# Antibody Substitutions Against the mRNA Interferase RelE/StbE

The target, bacterial mRNA interferase RelE/StbE: MPFEILYHPDVKLYDLQNIDKKTREKIKNVIEKRLRVAPQHYGKPLRKTLKGYWKLRVGDYRVVFKISGDEIWILGIIHRKDVY

The starting antibody Fv, numbered sequentially along each chain: VH: QVQLVQSGAEVKKPGASVKVSCKASGYTFTRFVIHWVRQAPGQGLEWMGTILPKNGITNYAQKFQGRVSMTRDTSTSTVYMELSSLRYEDTAVYYCARGNVFREGEPTFPLQRVLAYWGQGTLVTVSS VL: QSVLTQPASVSGSPGQSITISCTGTSSNIGRYNFVSWYQQHPGKAPKLMIYEVSERPSGVSSRFSGSKSGNTASLTISGLQAEDEADYYCFSYSDNNPYVFGGGTKLTVL

Modelled complex:
């Protein structure tokens, strides 16, 4: 029933490098607590060229993810000020 | 308009170094990874590495580790790729490329591995 | 040496459909749905044709489509035209690199 949370390598290569360790752990915990059990409840779907992708707000960050069967792929962890 | 304009062609001798520039415009320079990709005459595309201009973090293909250095200058929105200890087989066209295909008004996060915008290429010839 | 294997060449006649394969492993193509395809005409920079396995950027003909099954991604070109004659490259994650191009496929339109 719970989803498996998988982090795309790009998140480690780029996104996480801009976030201190304490904040990374907080974001990871929220992702795993919320998305493992209710991704469509906590997430909001995206449209147009991002159809099939979802977003989750965690404090000042936006988490972009995709649901694929029983897996959730975390594709981006981006500060609110860096969106747009 | 996203635009990547590269420095001109270079001729170098074996053992020398070359530094190719890629000047970016039309977008927020610091937010998007720049890839470097090369292509030897008659050969395929070869990924060399990336740099994230915001903080200068680089990732290099294993083949080029130790010979390649990527840097940026945020004041001029320019990235640089330097390849040292040149050999004849380093003769190639060198491209810079930037990711992200998202339209204005959509949630924007970089698809750092999707090479949507390319520079015109820089021919580097290694010849004695 | 690329871990993503493409046929060296494929050919087809105008109006036909052709498919170019890109075969990797369970640790790259089989694991990630993040394959992109690039078209390159002689003397020009590559052009993005397909991203995220099957998504088509604005301005790319609907004759181009992408798919994936197991460890193999595929680019399909329907209604083949003379201008489709070019080199085609897949691009994806590789554990040690972290990215890699396939070896490339020359498409000839007969």
């Amino acid at each position: 029933m719970p989803f498996e949370i998988l982090y795309h390598p790009d998140v480690k290569l780029y996104d996480l490098q801009n976030i201190d360790k304490k904040t990374r752990e907080k974001i990871k915990n929220v992702i795993e607590k919320r998305l493992r059990v209710a991704p469509q409840h906590y997430g909001k779907p995206l449209r147009k060229t991002l159809k099939g992708y979802w977003k989750l707000r965690v404090g000042d960050y936006r988490v972009v993810f995709k649901i694929s069967g029983d897996e959730i792929w975390i594709l981006g962890i981006i500060h609110r000020k860096d969106v747009y | 308009q996203v635009q990547l304009v590269q420095s001109g062609a270079e001729v170098k001798k074996p053992g020398a170094s070359v530094k190719v520039s890629c000047k970016a415009s039309g977008y927020t320079f610091t937010r998007f990874v720049i890839h470097w990709v090369r292509q030897a005459p008659g050969q395929g595309l070869e990924w060399m590495g990336t740099i994230l201009p915001k903080n200068g973090i680089t990732n290099y293909a294993q083949k080029f580790q130790g010979r390649v250095s990527m840097t940026r200058d945020t004041s001029t929105s320019t990235v640089y790729m330097e390849l040292s200890s040149l050999r004849y087989e380093d003769t190639a066209v060198y491209y810079c490329a930037r990711g992200n295909v998202f339209r204005e008004g959509e949630p924007t996060f970089p698809l750092q591995r999707v090479l949507a915008y390319w520079g015109q290429g820089t021919l580097v010839t290694v010849s004695s | 040496q690329s871990v993503l294997t493409q046929p060296a060449s494929v050919s087809g006649s105008p109006g036909q459909s052709i498919t170019i394969s890109c075969t990797g492993t369970s640790s790259n193509i089989g694991r990630y749905n993040f394959v992109s395809w690039y078209q390159q005409h002689p003397g020009k920079a590559p052009k993005l044709m397909i991203y995220e396995v099957s998504e088509r950027p604005s301005g790319v003909s609907s004759r181009f489509s992408g798919s994936k099954s197991g460890n193999t991604a595929s680019l399909t070109i329907s209604g083949l035209q003379a201008e489709d004659e070019a080199d085609y490259y897949c691009f994806s994650y590789s554990d040690n690199n972290p990215y890699v191009f396939g070896g490339g496929t020359k498409l000839t339109v007969l």

All structures and binding effects described here were predicted by computation, not measured.

## 1. Heavy-chain Pro107

Changing heavy-chain proline 107 to tyrosine left predicted binding essentially unchanged. In CDR-H3, the proline had rested against the target's Leu50, whereas the larger ring reached its Lys55 and Val83. One contact surface seemingly replaced another, and the starting sequence remained the working design.

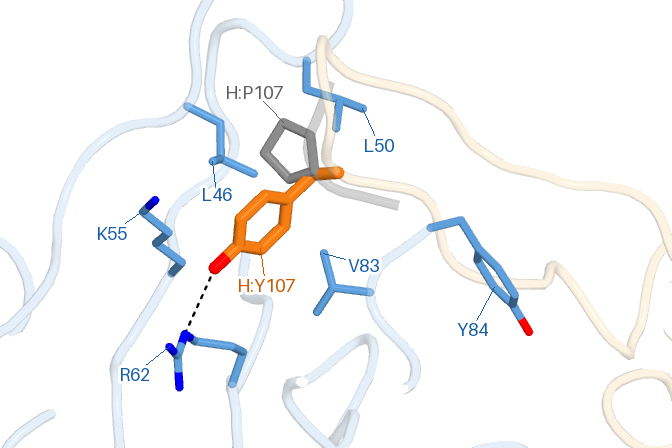
Heavy-chain proline 107 to tyrosine near the target's Leu50, Lys55 and Val83, with the old side chain gray, the new one orange and target residues blue. Only one of the repeated predictions is pictured each time, with dashes for its possible hydrogen bonds; some don't hold up in repeat predictions, and the text doesn't count them.

## 2. Heavy-chain Arg103 and Glu106

Heavy-chain arginine 103 to aspartate, with glutamate 106 to arginine, scored level with the working design and was not kept. Both CDR-H3 positions lost their contacts with the target's Lys48–Thr49 stretch, and the new arginine sat near the target's like-charged Arg47. Those contacts apparently contributed little.

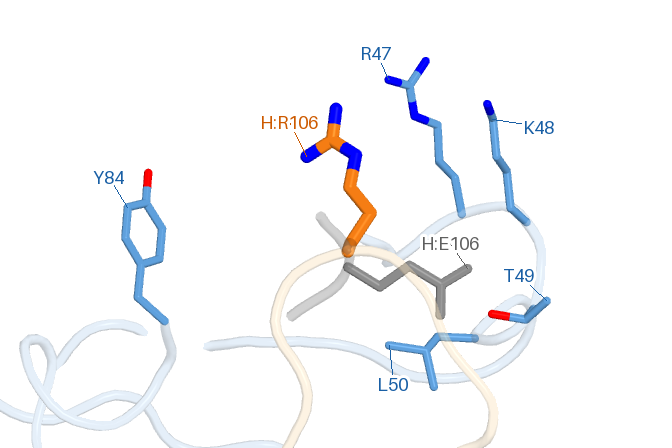
Heavy-chain glutamate 106 to arginine beside the target's Arg47, Lys48 and Thr49.

## 3. Light-chain Asn33 and Tyr99

Light-chain asparagine 33 to glycine and tyrosine 99 to phenylalanine came out behind in the prediction. Glycine gave up only a faint contact with the target's Ser68. In CDR-L3, Tyr99 had hydrogen-bonded to the target's Asp10 and Tyr14, which phenylalanine merely grazed. The missing hydroxyl is the likelier cause, though it was not tested alone.

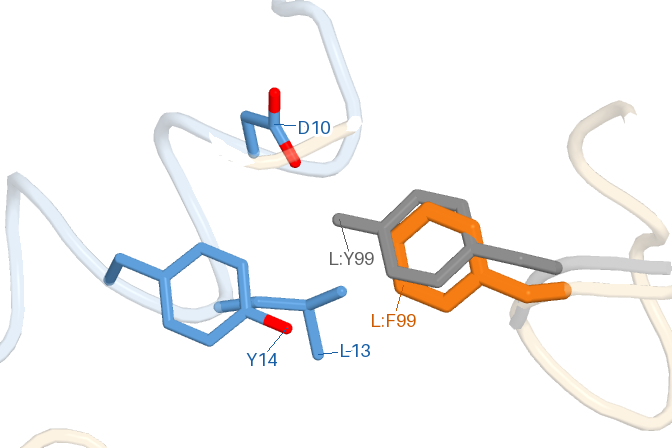
Light-chain tyrosine 99 to phenylalanine with the target's Asp10, Leu13 and Tyr14.

## 4. Heavy-chain Asn55 and light-chain Tyr32

Predicted binding was sharply reduced by heavy-chain asparagine 55 to phenylalanine plus light-chain tyrosine 32 to histidine. The asparagine had hydrogen-bonded to the target's Asn18, and the tyrosine had lain against its Pro9 and Trp73. The mutant yielded no reliable bound structure, so the cause stayed unclear.

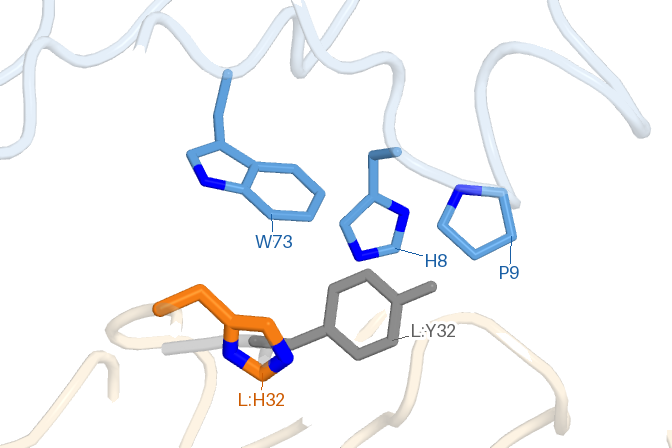
Light-chain tyrosine 32 to histidine near the target's His8, Pro9 and Trp73.

## 5. Heavy-chain Phe109 and light-chain Phe34

Heavy-chain phenylalanine 109 to tyrosine and light-chain phenylalanine 34 to serine made little predicted difference and were set aside. Tyrosine stayed in the target's hydrophobic patch of Leu50, Val64 and Ile78, exchanging Tyr53 and Leu75 for Leu46. Serine hydrogen-bonded to the target's His8, perhaps offsetting the lost ring.

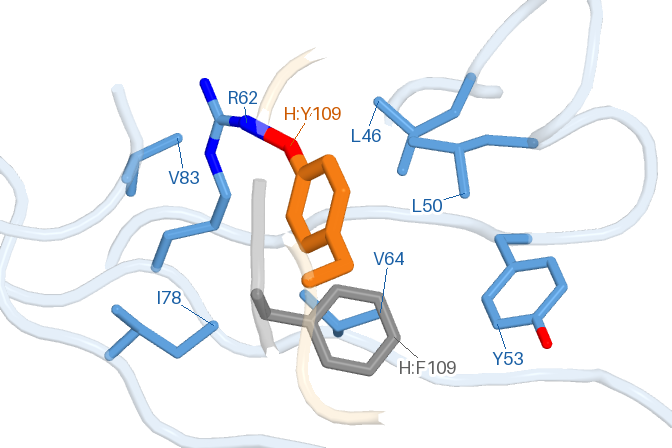
Heavy-chain phenylalanine 109 to tyrosine among the target's Leu46, Leu50, Val64 and Ile78.

## 6. Heavy-chain Arg103 and light-chain Arg31

The mutant combining heavy-chain arginine 103 to isoleucine and light-chain arginine 31 to asparagine scored below the working design. Position 103 moved from the target's Thr49 to Leu50, and position 31 traded its Trp73 for backbone-mediated hydrogen bonds with Tyr53 and Lys66. The antibody shifted, breaking the salt bridge between heavy-chain Lys54 and the target's Asp82, so the cost may have been indirect.

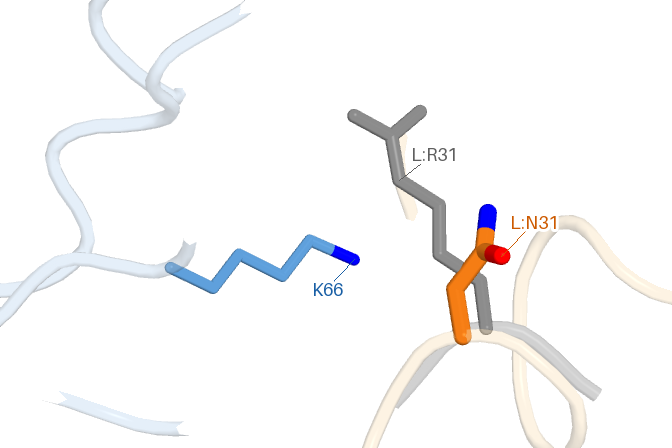
Light-chain arginine 31 to asparagine near the target's Lys66, with the old binder overlaid on the new pose.

## 7. Heavy-chain Gln112

Heavy-chain glutamine 112 to tyrosine was computed to be favorable and entered the working design. The CDR-H3 glutamine had touched only the target's Tyr14. Tyrosine spanned Asp10, Tyr14 and Asp15 and hydrogen-bonded to Asp15. A broad ring with a polar tip seems well suited to this aromatic and acidic stretch of helix.

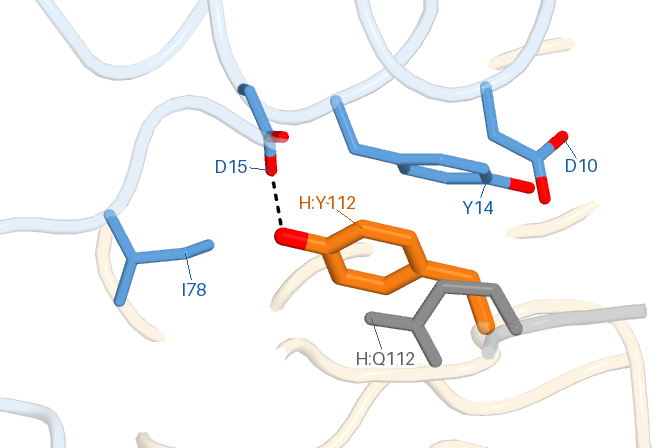
Heavy-chain glutamine 112 to tyrosine against the target's Asp10, Tyr14 and Asp15.

## 8. Heavy-chain Leu52 and Arg113

Heavy-chain leucine 52 to valine, paired with arginine 113 to glutamate, was predicted to bind more weakly. Valine met the target's Tyr14, but glutamate replaced a salt bridge to its Asp10 with a like charge. That repulsion may explain the shifted pose, in which heavy-chain Phe109 left the target's Val64 and Ile78.

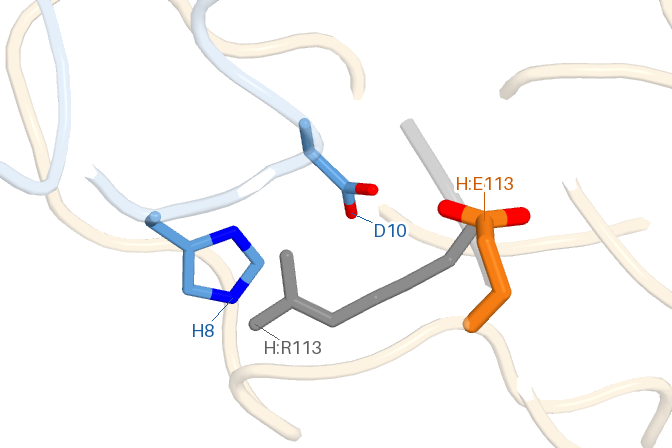
Heavy-chain arginine 113 to glutamate beside the target's His8 and Asp10.

## 9. Heavy-chain Arg113 and light-chain Arg31

Predicted binding improved with heavy-chain arginine 113 to tryptophan and light-chain arginine 31 to lysine, and both were carried forward. In a shifted pose, tryptophan gave up the salt bridge to the target's Asp10 but covered His8, Asp10 and Leu75. Lysine lost a salt bridge to the target's Glu71 and only brushed Trp73. The indole's broad surface plausibly drove the gain, although neither substitution was isolated.

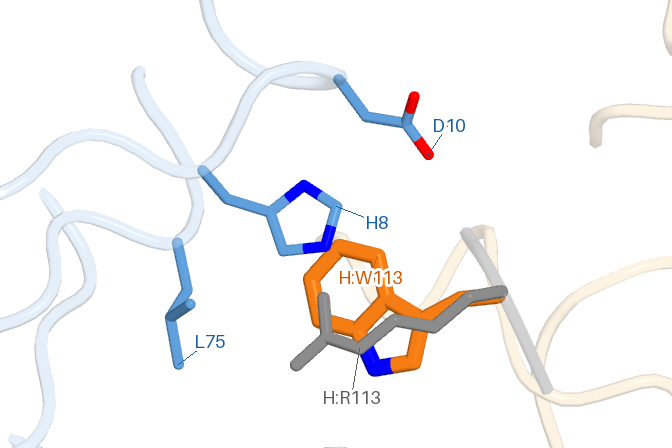
Heavy-chain arginine 113 to tryptophan with the target's His8, Asp10 and Leu75, the old binder overlaid on the new pose.

## 10. Heavy-chain Lys54 and light-chain Lys31

Heavy-chain lysine 54 to tyrosine and light-chain lysine 31 to isoleucine fell far behind in the prediction. In CDR-H2, tyrosine lay against the target's Asn18 and Asp82 but could not retain the salt bridge to Asp82. Isoleucine, like lysine, hardly met the target's Trp73. Removing two positive charges may have mattered, as may the loosening of heavy-chain Ile57 from the target's helix.

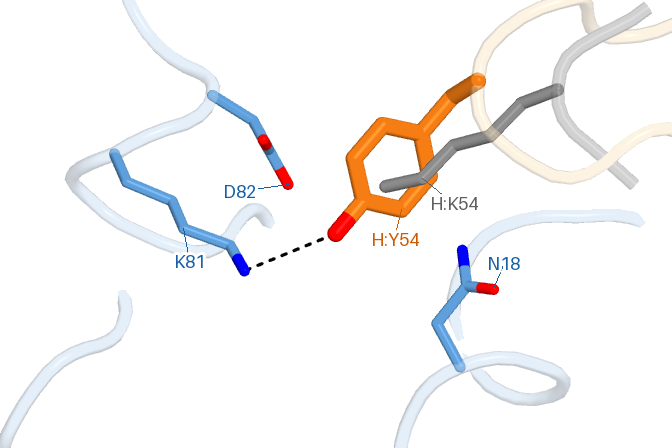
Heavy-chain lysine 54 to tyrosine near the target's Asn18, Lys81 and Asp82.

## 11. Light-chain Tyr32 and Tyr99

Light-chain tyrosine 32 to valine with tyrosine 99 to arginine was computed to be strongly unfavorable. Valine kept the target's Trp73 but no longer reached Pro9, while arginine formed a salt bridge with its Asp10. The charge pair apparently could not make up for two lost rings.

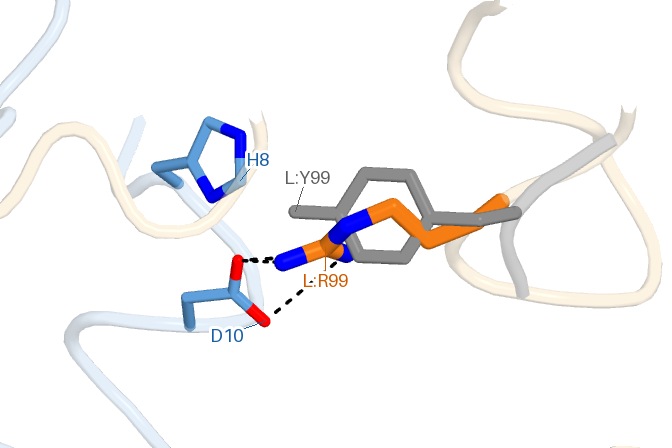
Light-chain tyrosine 99 to arginine near the target's His8 and Asp10.

## 12. Heavy-chain Arg31 and Thr50

Heavy-chain arginine 31 to histidine and threonine 50 to proline scored about the same as the working design, which stayed as it was. Histidine lost the arginine's hold on the target's terminal Tyr84, and proline could not hydrogen-bond to its Tyr14 as threonine had. Both interactions therefore looked dispensable.

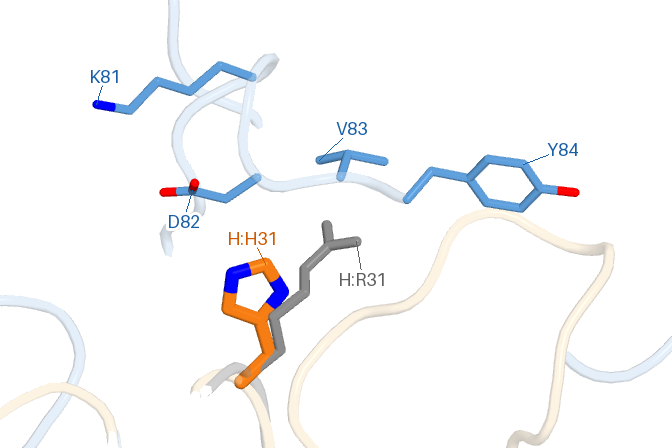
Heavy-chain arginine 31 to histidine by the target's Asp82, Val83 and Tyr84.

## 13. Light-chain Glu52 and Tyr99

Light-chain glutamate 52 to tyrosine and tyrosine 99 to arginine scored far below the working design. Position 52 lost only a slight contact with the target's Tyr53. Arginine again paired with its Asp10, but the antibody shifted and lost contacts at the target's C-terminus. Two large predicted losses sharing Arg99 cast suspicion on that substitution.

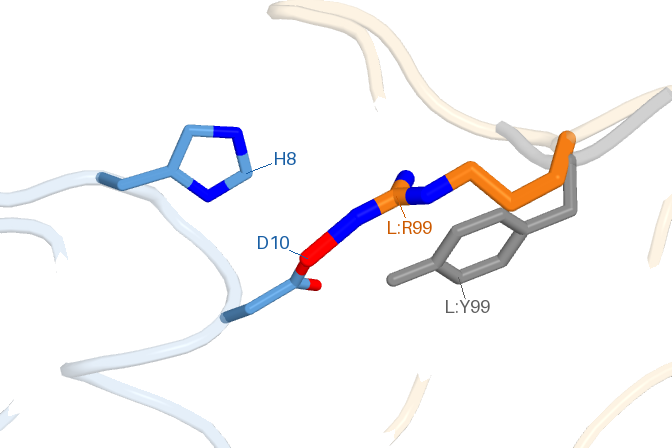
Light-chain tyrosine 99 to arginine by the target's His8 and Asp10, with the old binder overlaid on the new pose.

## 14. Light-chain Tyr32 and Phe34

With light-chain tyrosine 32 to lysine and phenylalanine 34 to lysine, the mutant was predicted to bind much more weakly. These CDR-L1 rings had together covered the target's His8, Pro9, Trp73 and Leu75. No dependable complex emerged, but charged, flexible side chains are probably a poor match for such a largely nonpolar surface.

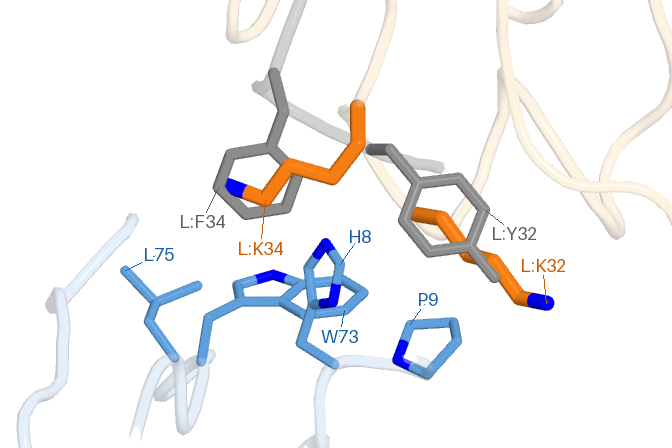
Light-chain tyrosine 32 and phenylalanine 34 to lysine, with the target's His8, Pro9, Trp73 and Leu75.

## 15. Heavy-chain Thr50 and Tyr112

Heavy-chain threonine 50 to leucine plus tyrosine 112 to histidine greatly reduced predicted binding. Leucine touched the target's Tyr14 without a hydrogen bond. Histidine still bonded to its Asp15 but no longer lay across Tyr14 and Asp15. Since proline had been tolerated at position 50, the smaller ring or leucine's bulk seems likelier to blame than threonine's lost bond.

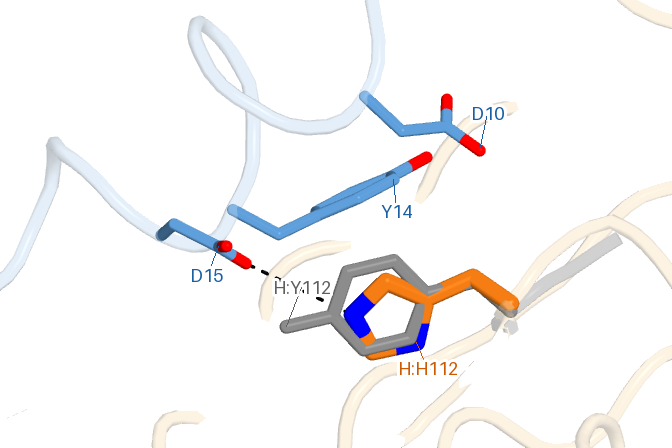
Heavy-chain tyrosine 112 to histidine with the target's Asp10, Tyr14 and Asp15.

## 16. Heavy-chain Pro107 and light-chain Asn33

Heavy-chain proline 107 to glutamate and light-chain asparagine 33 to glutamate came out ahead in the prediction, and both joined the working design. As the pose shifted, position 107 left the target's Tyr84 for salt bridges with its Lys55 and Arg62. Position 33 kept a hydrogen bond to the target's Ser68 and gained a salt bridge with Lys66. Either or both may have helped by complementing the positive charges on the target's strands.

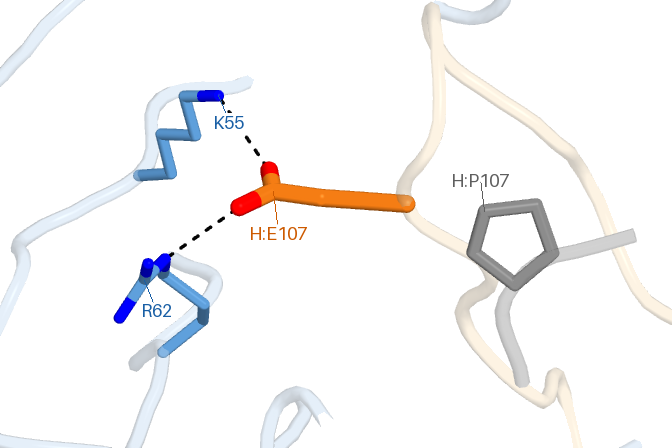
Heavy-chain proline 107 to glutamate with the target's Lys55 and Arg62, the old binder overlaid on the new pose.

## 17. Heavy-chain Val33 and Glu104

Heavy-chain valine 33 to leucine with glutamate 104 to leucine was computed to be unfavorable. Position 33 still met the target's Tyr14. Glu104 had hydrogen-bonded to the backbone of the target's Arg47, Lys48 and Thr49, whereas leucine leaned on Leu46, Lys55 and Val64. The extra nonpolar contact seemingly did not replace that grip on the loop.

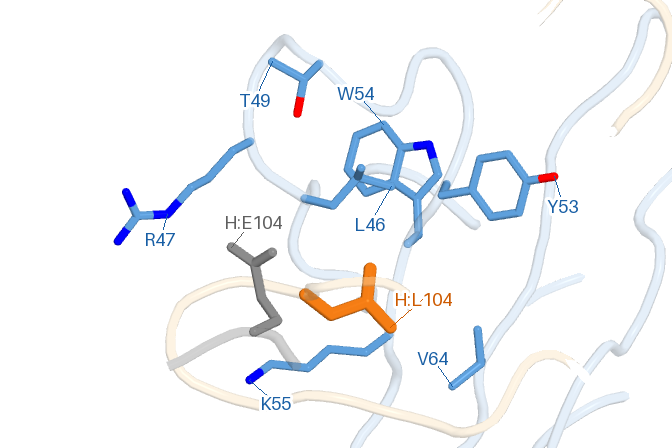
Heavy-chain glutamate 104 to leucine near the target's Leu46, Arg47, Thr49, Lys55 and Val64.

## 18. Heavy-chain Leu52 and Asn55

Predicted binding held steady after heavy-chain leucine 52 to phenylalanine and asparagine 55 to threonine, and neither was adopted. Phenylalanine took over leucine's contact with the target's Tyr14, while threonine lost the hydrogen bond to its Asn18. This part of CDR-H2 appeared to have some latitude.

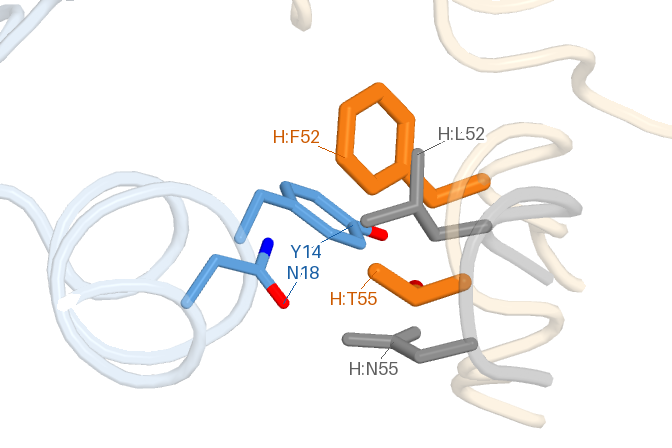
Heavy-chain leucine 52 to phenylalanine and asparagine 55 to threonine, beside the target's Tyr14 and Asn18.

## What the predictions favor

The best design was mutant 16, predicted to bind far more tightly than the start through a confidently modelled interface. It carried heavy-chain Glu107, Tyr112 and Trp113, and light-chain Lys31 and Glu33.

Its sequence: VH: QVQLVQSGAEVKKPGASVKVSCKASGYTFTRFVIHWVRQAPGQGLEWMGTILPKNGITNYAQKFQGRVSMTRDTSTSTVYMELSSLRYEDTAVYYCARGNVFREGEETFPLYWVLAYWGQGTLVTVSS VL: QSVLTQPASVSGSPGQSITISCTGTSSNIGKYEFVSWYQQHPGKAPKLMIYEVSERPSGVSSRFSGSKSGNTASLTISGLQAEDEADYYCFSYSDNNPYVFGGGTKLTVL

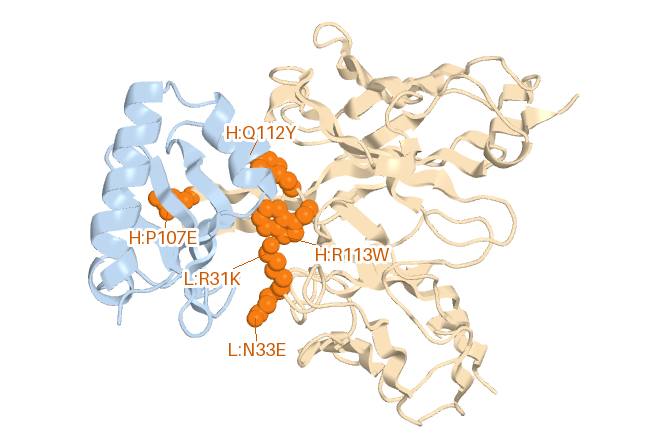
The final complex, with the target pale blue, the binder pale orange and side chains that differ from the start as orange spheres.

Around the target's His8–Asp15 segment and the adjacent Trp73 and Leu75, the predictions favor large aromatics: heavy-chain Tyr112 and Trp113, and light-chain Tyr32 and Tyr99. An aromatic at heavy-chain 109 covers the target's Val64 and Ile78. Elsewhere they favor glutamates, with heavy-chain 107 facing the target's Lys55 and Arg62, light-chain 33 facing its Lys66, and heavy-chain 104 holding the backbone of its Arg47–Thr49 loop.

They argue against an acid at heavy-chain 113 beside the target's Asp10, against replacing light-chain Tyr32 or Tyr99, and against stripping the positive charge from heavy-chain 54. Most of this evidence came from paired substitutions, and only Tyr112 showed a predicted gain on its own.